Target, an NYN domain-containing protein from Halobacteria: MSGELIPRGSIAVIDSSVLFAMGGPSNSKYQAFERFVTRRNIEVRIPDHVAEELGESPDAYAYQRDRLQAARNAGWLKRGVVNFSNPDVSDIIDRTRTRMNLLSDADVTEDEIEKADTVLAGLAYQYAAKESDHVVVLVSDTLAEQAIGDVLDASGVGDMVTVVEGRELLKELTEISFNDF
Binder, starting design, the first reference: MIRRIIRLMRDLARTAKNPKHRRLFRDQYRDLKDAHDQGAPAADQQEGIDDAFQILAHVAAQQ

This is the structural model for those sequences.
Amino acid sequence: MSGELIPRGSIAVIDSSVLFAMGGPSNSKYQAFERFVTRRNIEVRIPDHVAEELGESPDAYAYQRDRLQAARNAGWLKRGVVNFSNPDVSDIIDRTRTRMNLLSDADVTEDEIEKADTVLAGLAYQYAAKESDHVVVLVSDTLAEQAIGDVLDASGVGDMVTVVEGRELLKELTEISFNDF
Amino acid sequence: MIRRIIRLMRDLARTAKNPKHRRLFRDQYRDLKDAHDQGAPAADQQEGIDDAFQILAHVAAQQ
């Protein structure tokens, strides 16, 4: 269902948690997702700042670095550069953080808001406003899905953007693979 | 074995004091549970178990 809403040639911006949920190249989720994006000419981007931080992480996170590197070596994942100096991009990031705080007031402290989720919204806006291709945002949870969706809709690019919970997409893609063959 | 690790990740996601650790445990709980419930190949489920042990080792090293 969610995969049917993603046009061929879209730009997908991906949260790193969704990437890690795929597993390594031998995992059926990874293989289903790789097939999906390559067959549909979907360009997948991870925010450059997030990828840089991961590359400098402690050894205990080595498996996460290995997964990022494997996807890049396979050619389907690339880095997306976020222009934090652009005031419109910066505004999207700030509004996403504010919206996530509002949505989470009952259950989480403001210090628990992930910077990566807000930066993901900024990268998505940047592509949606600049390149005129359809943009898909693969988020890691329903709070981020709601906040990013709300902010991007309010910014005037809502028709250019589909926000998808990434783990739900992975479930759909692997269910198709298991059932069809 | 995987059911015991799923439960451990859930319990740790609720009780860990560091919010970043709670997020790691919650994400791994979800990923393991989804793989198990979908009947993913044994190798996929084992990879998720290995990931959970890497997370546990990381958390232990920070304490």
Every structure and outcome below is computed, not measured: the verdicts are a model's estimates of how well the two chains fit together, and whether any design really binds is unknown.

Q: Trial 1 makes three substitutions in the binder: D to E at position 27 and Q to D at position 38, both in helix 2, and D to E at position 44 in helix 3. How does the variant compare with the reference?

A: It is expected to be a much weaker binder, and the reference stays. E44 still reaches the target's N27 and S28, much as D44 does. The losses are in helix 2: D27 packs against the target's R167, while E27 makes only loose contact there, and Q38's hydrogen bonds to T174 and the backbone of K171 disappear. A likely reason is that D38 is too short to replace Q38, though the three changes are not separated.

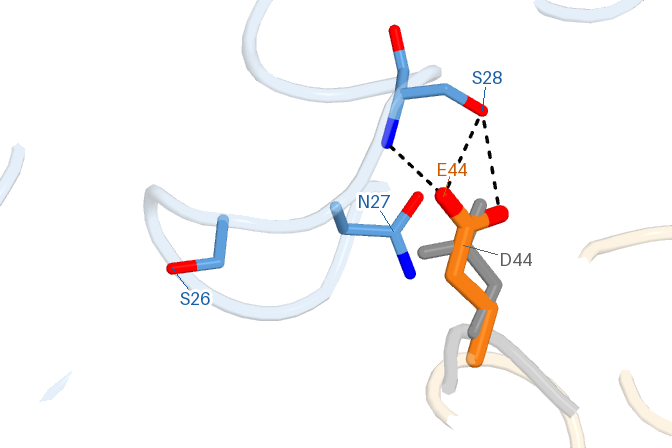
Close-up of D to E at position 44, old side chain gray and new one orange, with the target's S26, N27 and S28 in blue. These views use one predicted model apiece and draw its polar contacts as dashes; only those that persist from model to model count as bonds in the text.

Q: Trial 2 changes L to M at position 24 and R to H at position 30, in helix 2, and Q to V at position 54, in helix 3. What is the effect?

A: The variant comes out far behind in the prediction, so nothing is carried forward. In the reference, L24 packs on the target's Y61, Q54 packs on Y63, and R30 forms salt bridges with E165 and E168 while lying along R167. The model cannot place the variant with confidence, so its new contacts are unknown. Histidine is shorter than arginine and usually less charged, which probably suits the two acids less well, but any of the three substitutions could be at fault.

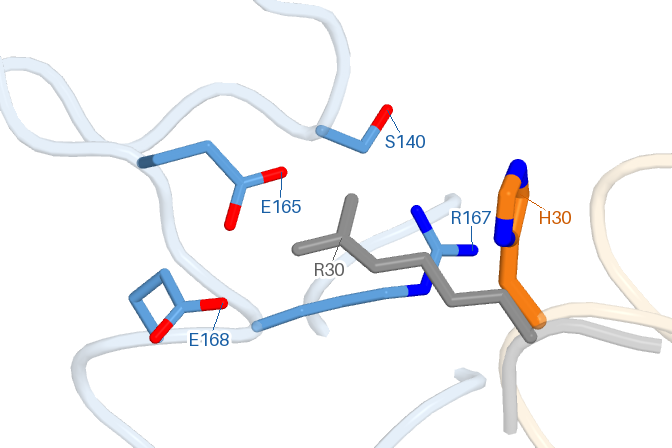
Close-up of R to H at position 30, with the target's S140, E165, R167 and E168.

Q: Trial 3 swaps two acids for their amides: D to Q at position 31 in helix 2, with one extra carbon, and E to Q at position 47 in helix 3. Does the binder tolerate this?

A: No: predicted binding is greatly diminished, and the reference is unchanged. D31 packs on the target's A21 and pairs with R167; E47 pairs with R67, hydrogen-bonds to N27 and the backbone of G24, and packs on G23. No reliable placement emerges for the variant. Both substitutions remove a negative charge that faces a target arginine, which may explain the drop, but the trial cannot say which matters more.

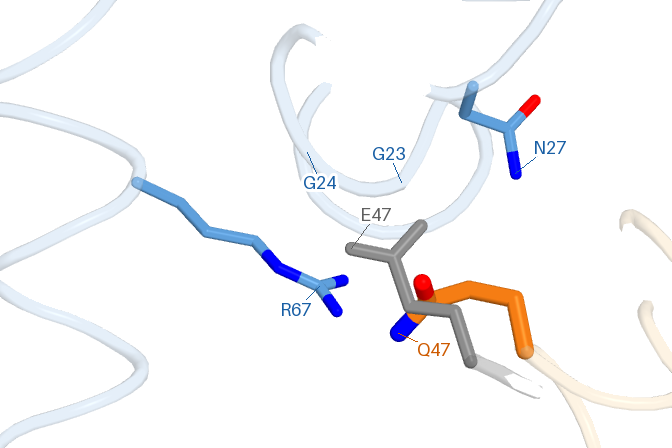
Close-up of E to Q at position 47, with the target's G23, G24, N27 and R67.

Q: Trial 4 replaces R with I at position 23 in helix 2, and D with S at position 44 in helix 3. Stronger or weaker?

A: Much weaker, according to the prediction; both substitutions are dropped. R23 forms salt bridges with the target's E114 and D141 and a hydrogen bond to S140, while D44 packs on N27 and hydrogen-bonds to S28, backbone included. The variant's own pose is too uncertain to read. Isoleucine has neither charge nor polar groups to offer E114 and D141, a plausible cause, though the change at position 44 may contribute.

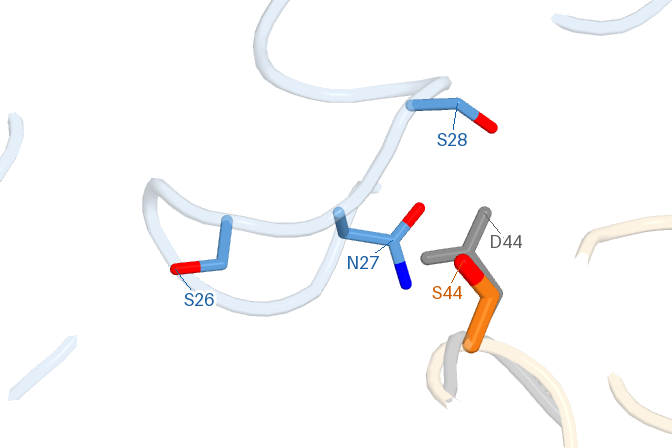
Close-up of D to S at position 44, the variant laid onto the earlier design's pose, with the target's S26, N27 and S28.

Q: Trial 5 tries Q to E at position 38 in helix 2, together with E to Q at position 47 in helix 3. Where does it land?

A: It is a poorer predicted binder, by a plain margin, and the reference holds. Here the pose survives. E38 gains a salt bridge with the target's K29 and still packs on K171, but loses the hydrogen bonds to T174 and the backbone of K171. Q47 keeps its contacts with G23, G24 and N27 and loses only the salt bridge with R67. Nearby, R30 gives up E168 and D34 gives up K171, while D27 gains a salt bridge with R167. The lost charge pairing at R67 is one likely cost.

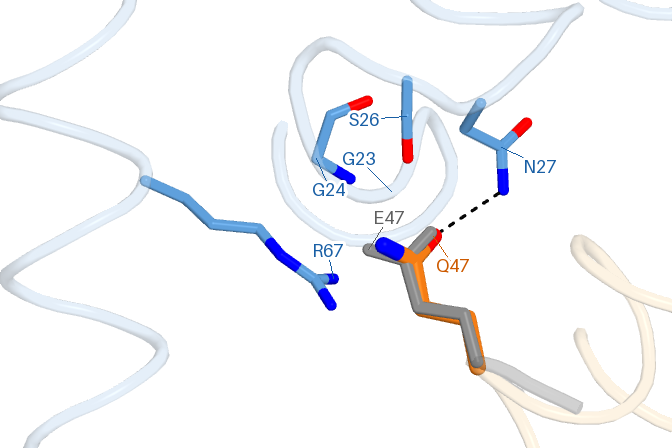
Close-up of E to Q at position 47, with the target's G23, G24, S26, N27 and R67.

Q: Trial 6 puts aromatic rings into helix 2: R to Y at position 23 and D to F at position 31. Do they help?

A: The variant is predicted to bind far more weakly, and neither ring is kept. R23 had answered the target's acids E114 and D141, and D31 its R167. With no dependable pose, what the rings touch is unknown. Neither replacement carries the charge of the residue it displaces, which probably hurts, but the two effects cannot be told apart.

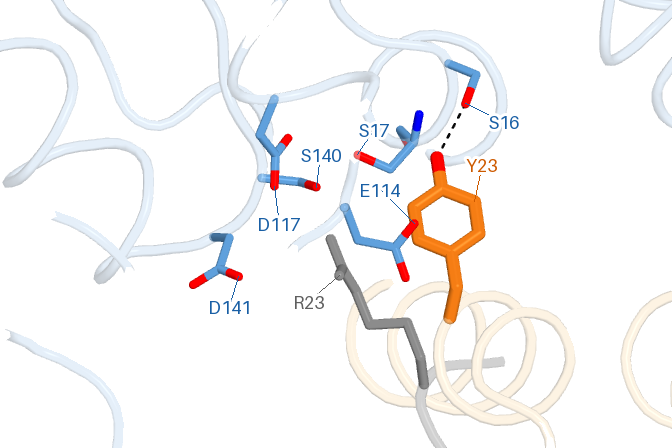
Close-up of R to Y at position 23, with the target's S16, S17, E114, D117, S140 and D141.

Q: Trial 7 changes D to Y at position 34 in helix 2 and E to G at position 47 in helix 3. What follows?

A: A large predicted loss of binding, so the reference stands. D34 packs on the target's K171, and E47 makes the contacts with G23, G24, N27 and R67 already described. The model finds no trustworthy arrangement for the variant. Glycine has no side chain with which to replace any of E47's contacts, a reasonable explanation, although tyrosine at position 34 may share the blame.

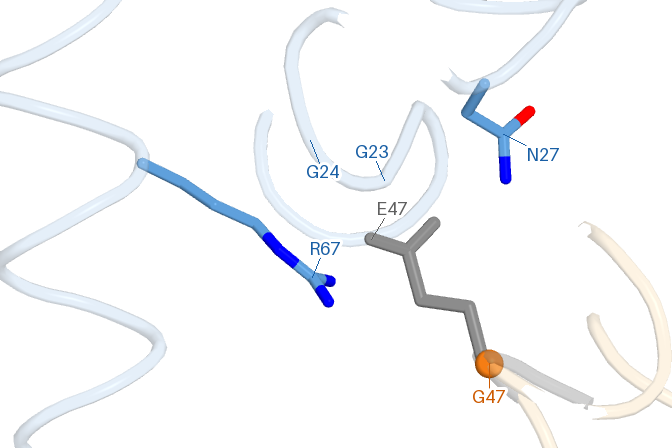
Close-up of E to G at position 47, the variant laid onto the earlier design's pose, with the target's G23, G24, N27 and R67.

Q: Trial 8 returns to helix 2, with R to V at position 23 and D to P at position 27. Is the result better or worse?

A: Far worse in the prediction, and both substitutions are discarded. R23's links to the target's E114, S140 and D141 and D27's packing on R167 are the contacts at stake, and the variant's pose is not settled enough to show what replaces them. Proline fits poorly in the middle of a helix, so the helix itself may suffer, on top of the charge lost at position 23.

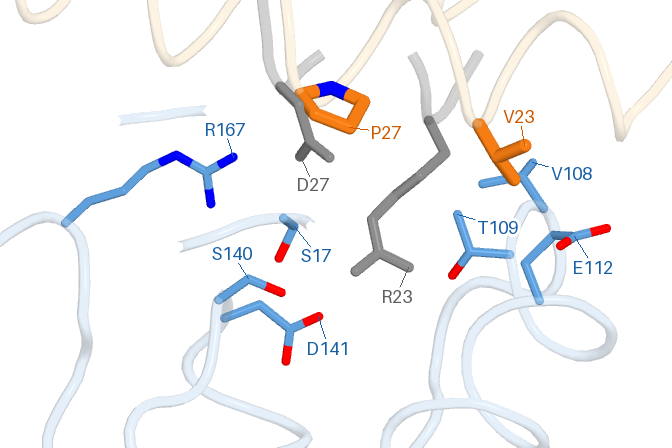
Close-up of R to V at position 23 and D to P at position 27, with the target's S17, V108, T109, E112, S140, D141 and R167.

Q: Trial 9 makes T to R at position 15 in helix 1 and H to F at position 58 in helix 3. How does it fare?

A: It comes out ahead in the prediction and becomes the new reference, carrying R15 and F58. H58 packs on the target's Y61; F58 packs on Y61 and also on A60. Position 15 has no steady target contact before or after, while P19 newly packs on D111. A greasy aromatic ring probably suits Y61 and A60 better than histidine does, but the trial does not isolate it from T to R.

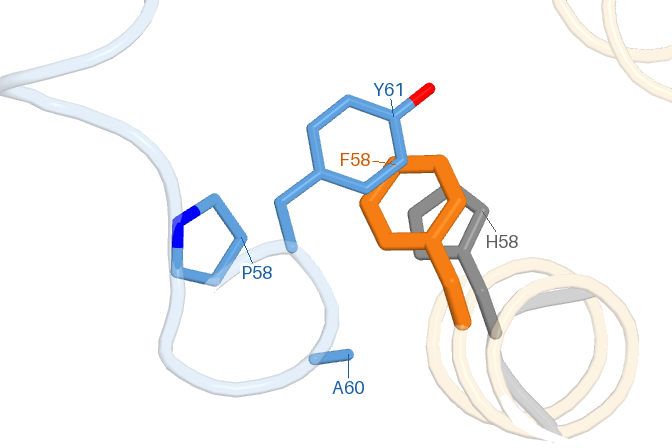
Close-up of H to F at position 58, with the target's P58, A60 and Y61.

Q: Trial 10 adds three substitutions to that reference: I to Y at position 5 in helix 1, D to N at position 31 in helix 2, and A to S at position 40 in a loop. What changes?

A: The variant is predicted to bind more tightly, and all three are carried forward in a new reference. N31 still packs on the target's A21, and trades the salt bridge with R167 for a hydrogen bond. Y5 has no steady target contact, and S40 only grazes K29. Elsewhere, Q38 gains a hydrogen bond to K29, while R23 loses S140, D27 loses R167 and D34 loses K171. These contacts do not explain the gain.

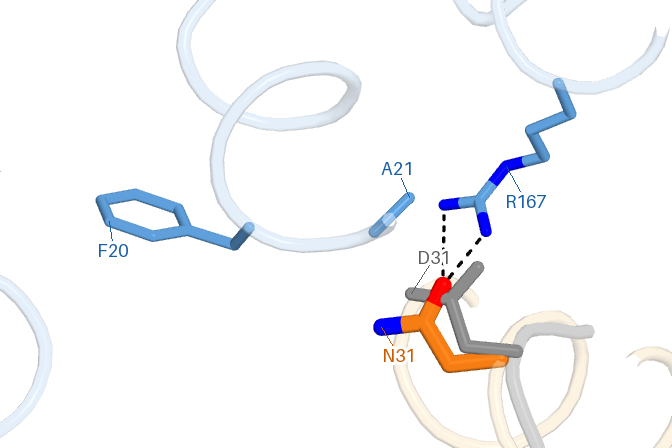
Close-up of D to N at position 31, with the target's F20, A21 and R167.

Q: Trial 11 edits helix 1 only: R to E at position 3 and R to L at position 4. Does it matter?

A: Hardly: predicted binding is about level, and the reference is kept. Neither position has a steady target contact before or after, so even a reversed charge at position 3 has little to act on.

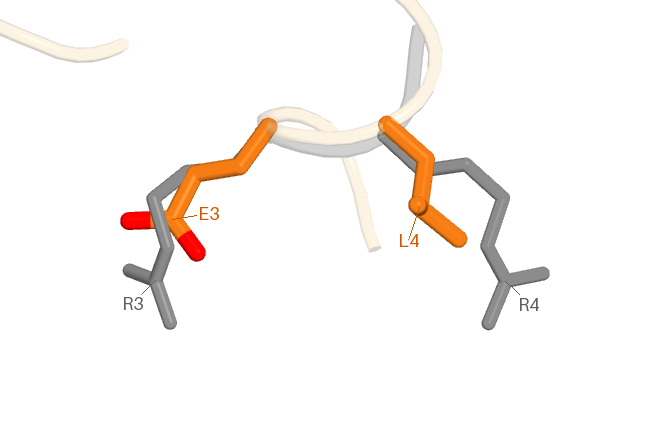
Close-up of R to E at position 3 and R to L at position 4, with no target residue close enough to be drawn.

Q: Trial 12 repeats those two substitutions, R to E at position 3 and R to L at position 4, and adds F to Y at position 25 in helix 2. Does the addition tell?

A: No real difference is predicted, and the reference remains. Position 25 also lacks steady target contact with either residue, which fits the flat result.

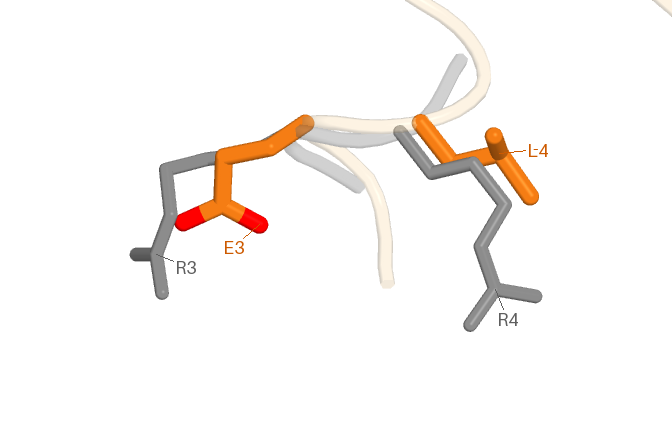
Close-up of R to E at position 3 and R to L at position 4, with no target residue near enough to be drawn.

Q: Trial 13 combines L to F at position 24 in helix 2 with E to R at position 47 in helix 3. What is the verdict?

A: The variant is expected to be a much weaker binder, and the reference is untouched. L24 packs on the target's Y61, and E47 pairs with R67. No firm pose is available for the variant. Arginine at position 47 would set positive charge against positive charge at R67, a likely problem, though phenylalanine at position 24 is not cleared.

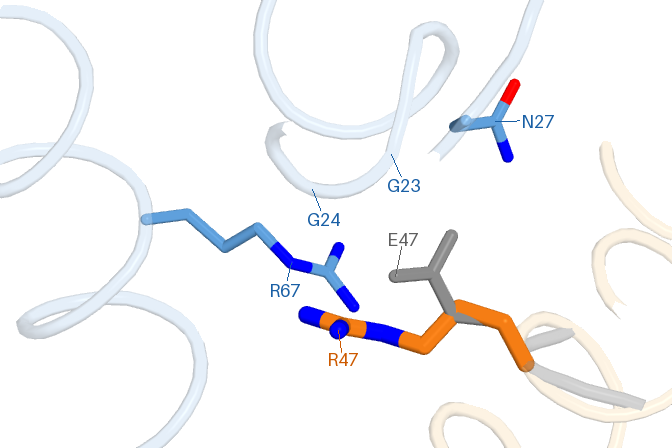
Close-up of E to R at position 47, the variant laid onto the earlier design's pose, with the target's G23, G24, N27 and R67.

Q: Trial 14 changes L to F at position 24 and D to A at position 27, both in helix 2, and D to V at position 44 in helix 3. Gain or loss?

A: A large loss in the prediction; nothing is adopted. In the current reference, D27 hydrogen-bonds to the target's S17, D44 to S28, and L24 packs on Y61. The variant cannot be placed reliably. Alanine and valine have no polar side-chain groups to restore those hydrogen bonds, which may account for much of the fall, but the three substitutions arrive together.

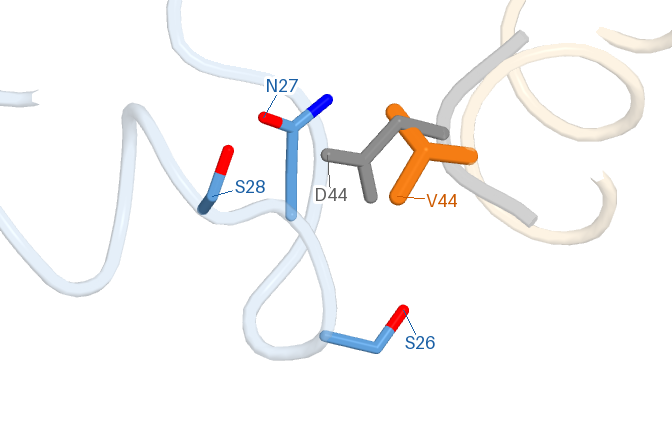
Close-up of D to V at position 44, with the target's S26, N27 and S28.

Q: Trial 15 tries R to Q at position 23 and R to Y at position 30, both in helix 2, and P to S at position 41 in the loop after it. How does it compare?

A: It falls well behind in the prediction, leaving the reference as it is. R23 now hydrogen-bonds to the target's S17 and pairs with E114; R30 pairs with E165, hydrogen-bonds to the backbone of S140 and packs on R167. P41 makes only slight contact with S28. The variant's contacts cannot be read with confidence, but two positive charges facing target acids are gone, a probable cause.

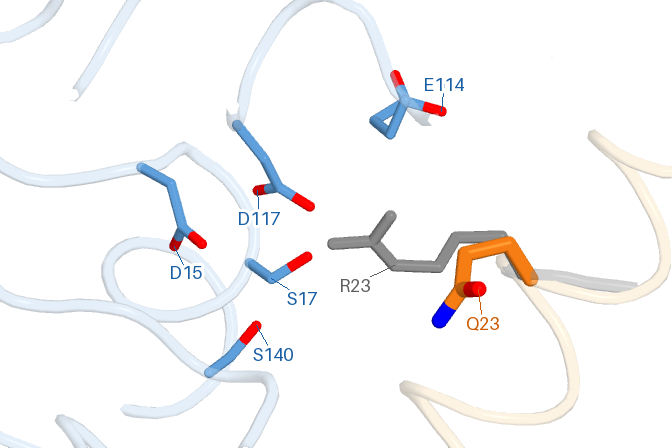
Close-up of R to Q at position 23, the variant laid onto the earlier design's pose, with the target's D15, S17, E114, D117 and S140.

Q: Trial 16 makes R to L at position 30 in helix 2, with D to T at position 44 and E to Q at position 47 in helix 3. Can the binder absorb all three?

A: Apparently not: binding is predicted to be sharply diminished, and the reference stays. The substitutions touch R30's pairing with the target's E165, D44's hydrogen bonds to S28 and E47's pairing with R67. The model offers no clear pose. All three remove a charge, which may be the common fault, but their shares are unknown.

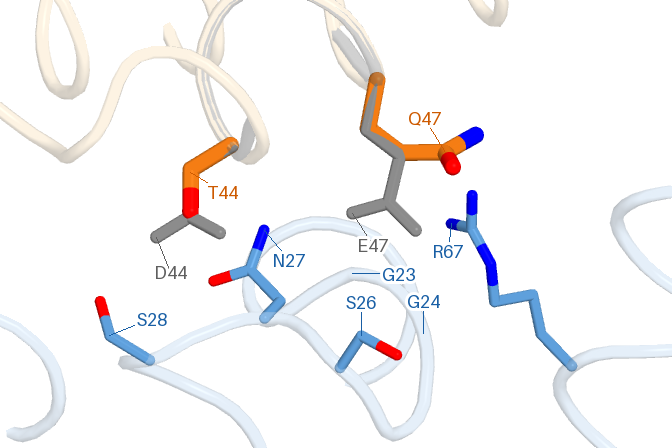
Close-up of E to Q at position 47 and D to T at position 44, the variant laid onto the earlier design's pose, with the target's G23, G24, S26, N27, S28 and R67.

Q: Trial 17 changes R to E at position 23 and N to H at position 31, in helix 2, and F to V at position 58, in helix 3. What is the outcome?

A: A much poorer predicted binder, so none of the three is kept. R23 pairs with the target's E114, N31 hydrogen-bonds to R167, and F58 packs on P58, A60 and Y61. The variant has no well-defined pose. Glutamate at position 23 would bring a negative charge towards E114, a likely source of trouble, though the smaller, non-aromatic valine may matter too.

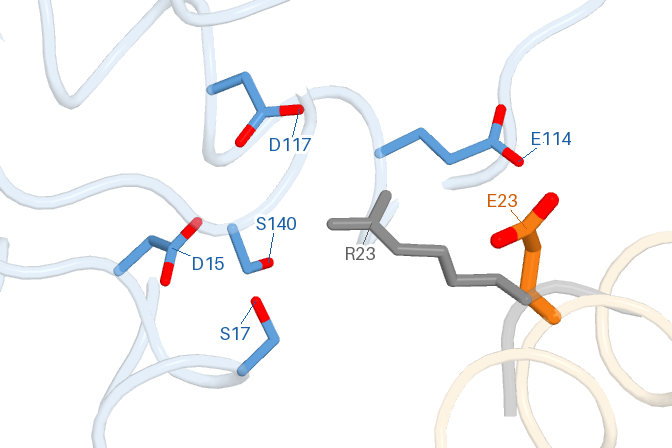
Close-up of R to E at position 23, with the target's D15, S17, E114, D117 and S140.

The best design overall is the reference set in trial 10, with T to R at position 15, H to F at position 58, I to Y at position 5, D to N at position 31 and A to S at position 40. It is a better predicted binder than the starting design.

Final design: MIRRYIRLMRDLARRAKNPKHRRLFRDQYRNLKDAHDQGSPAADQQEGIDDAFQILAFVAAQQ

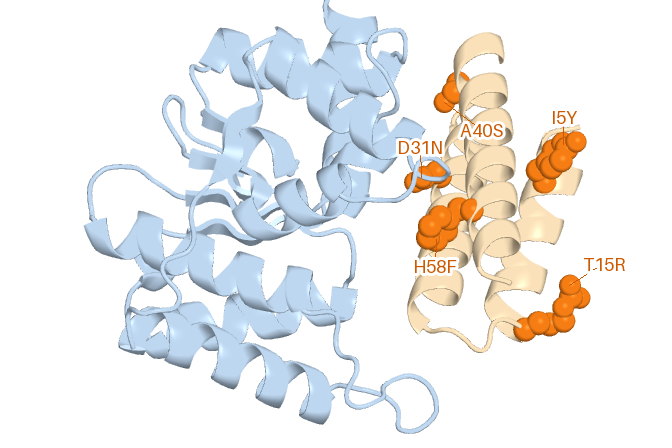
The whole final complex, target pale blue and binder pale orange, with the side chains that differ from the start as orange spheres.

Q: What, then, does this target want from a binder?

A: The predictions favor helices 2 and 3 carrying the interface, with charges matched to the target's. In helix 2, arginine is favored at positions 23 and 30, facing E114 and E165; every replacement tried there falls far behind, always in company with other changes. In helix 3, an acid suits position 47, opposite R67, and aspartate suits position 44, beside N27 and S28. Position 51, another acid that pairs with R67, is never tested. Position 31 is subtler: asparagine belongs to an improved design, while glutamine, phenylalanine and histidine appear only in much weaker ones. Next to Y61, leucine at position 24 and phenylalanine at position 58 look best. Things to avoid are greasy or oppositely charged residues at the charge-pairing positions, and proline within helix 2. Positions 3, 4 and 25 tolerate the changes tried, with little to gain. Since most substitutions come in groups, these are leanings, not proofs.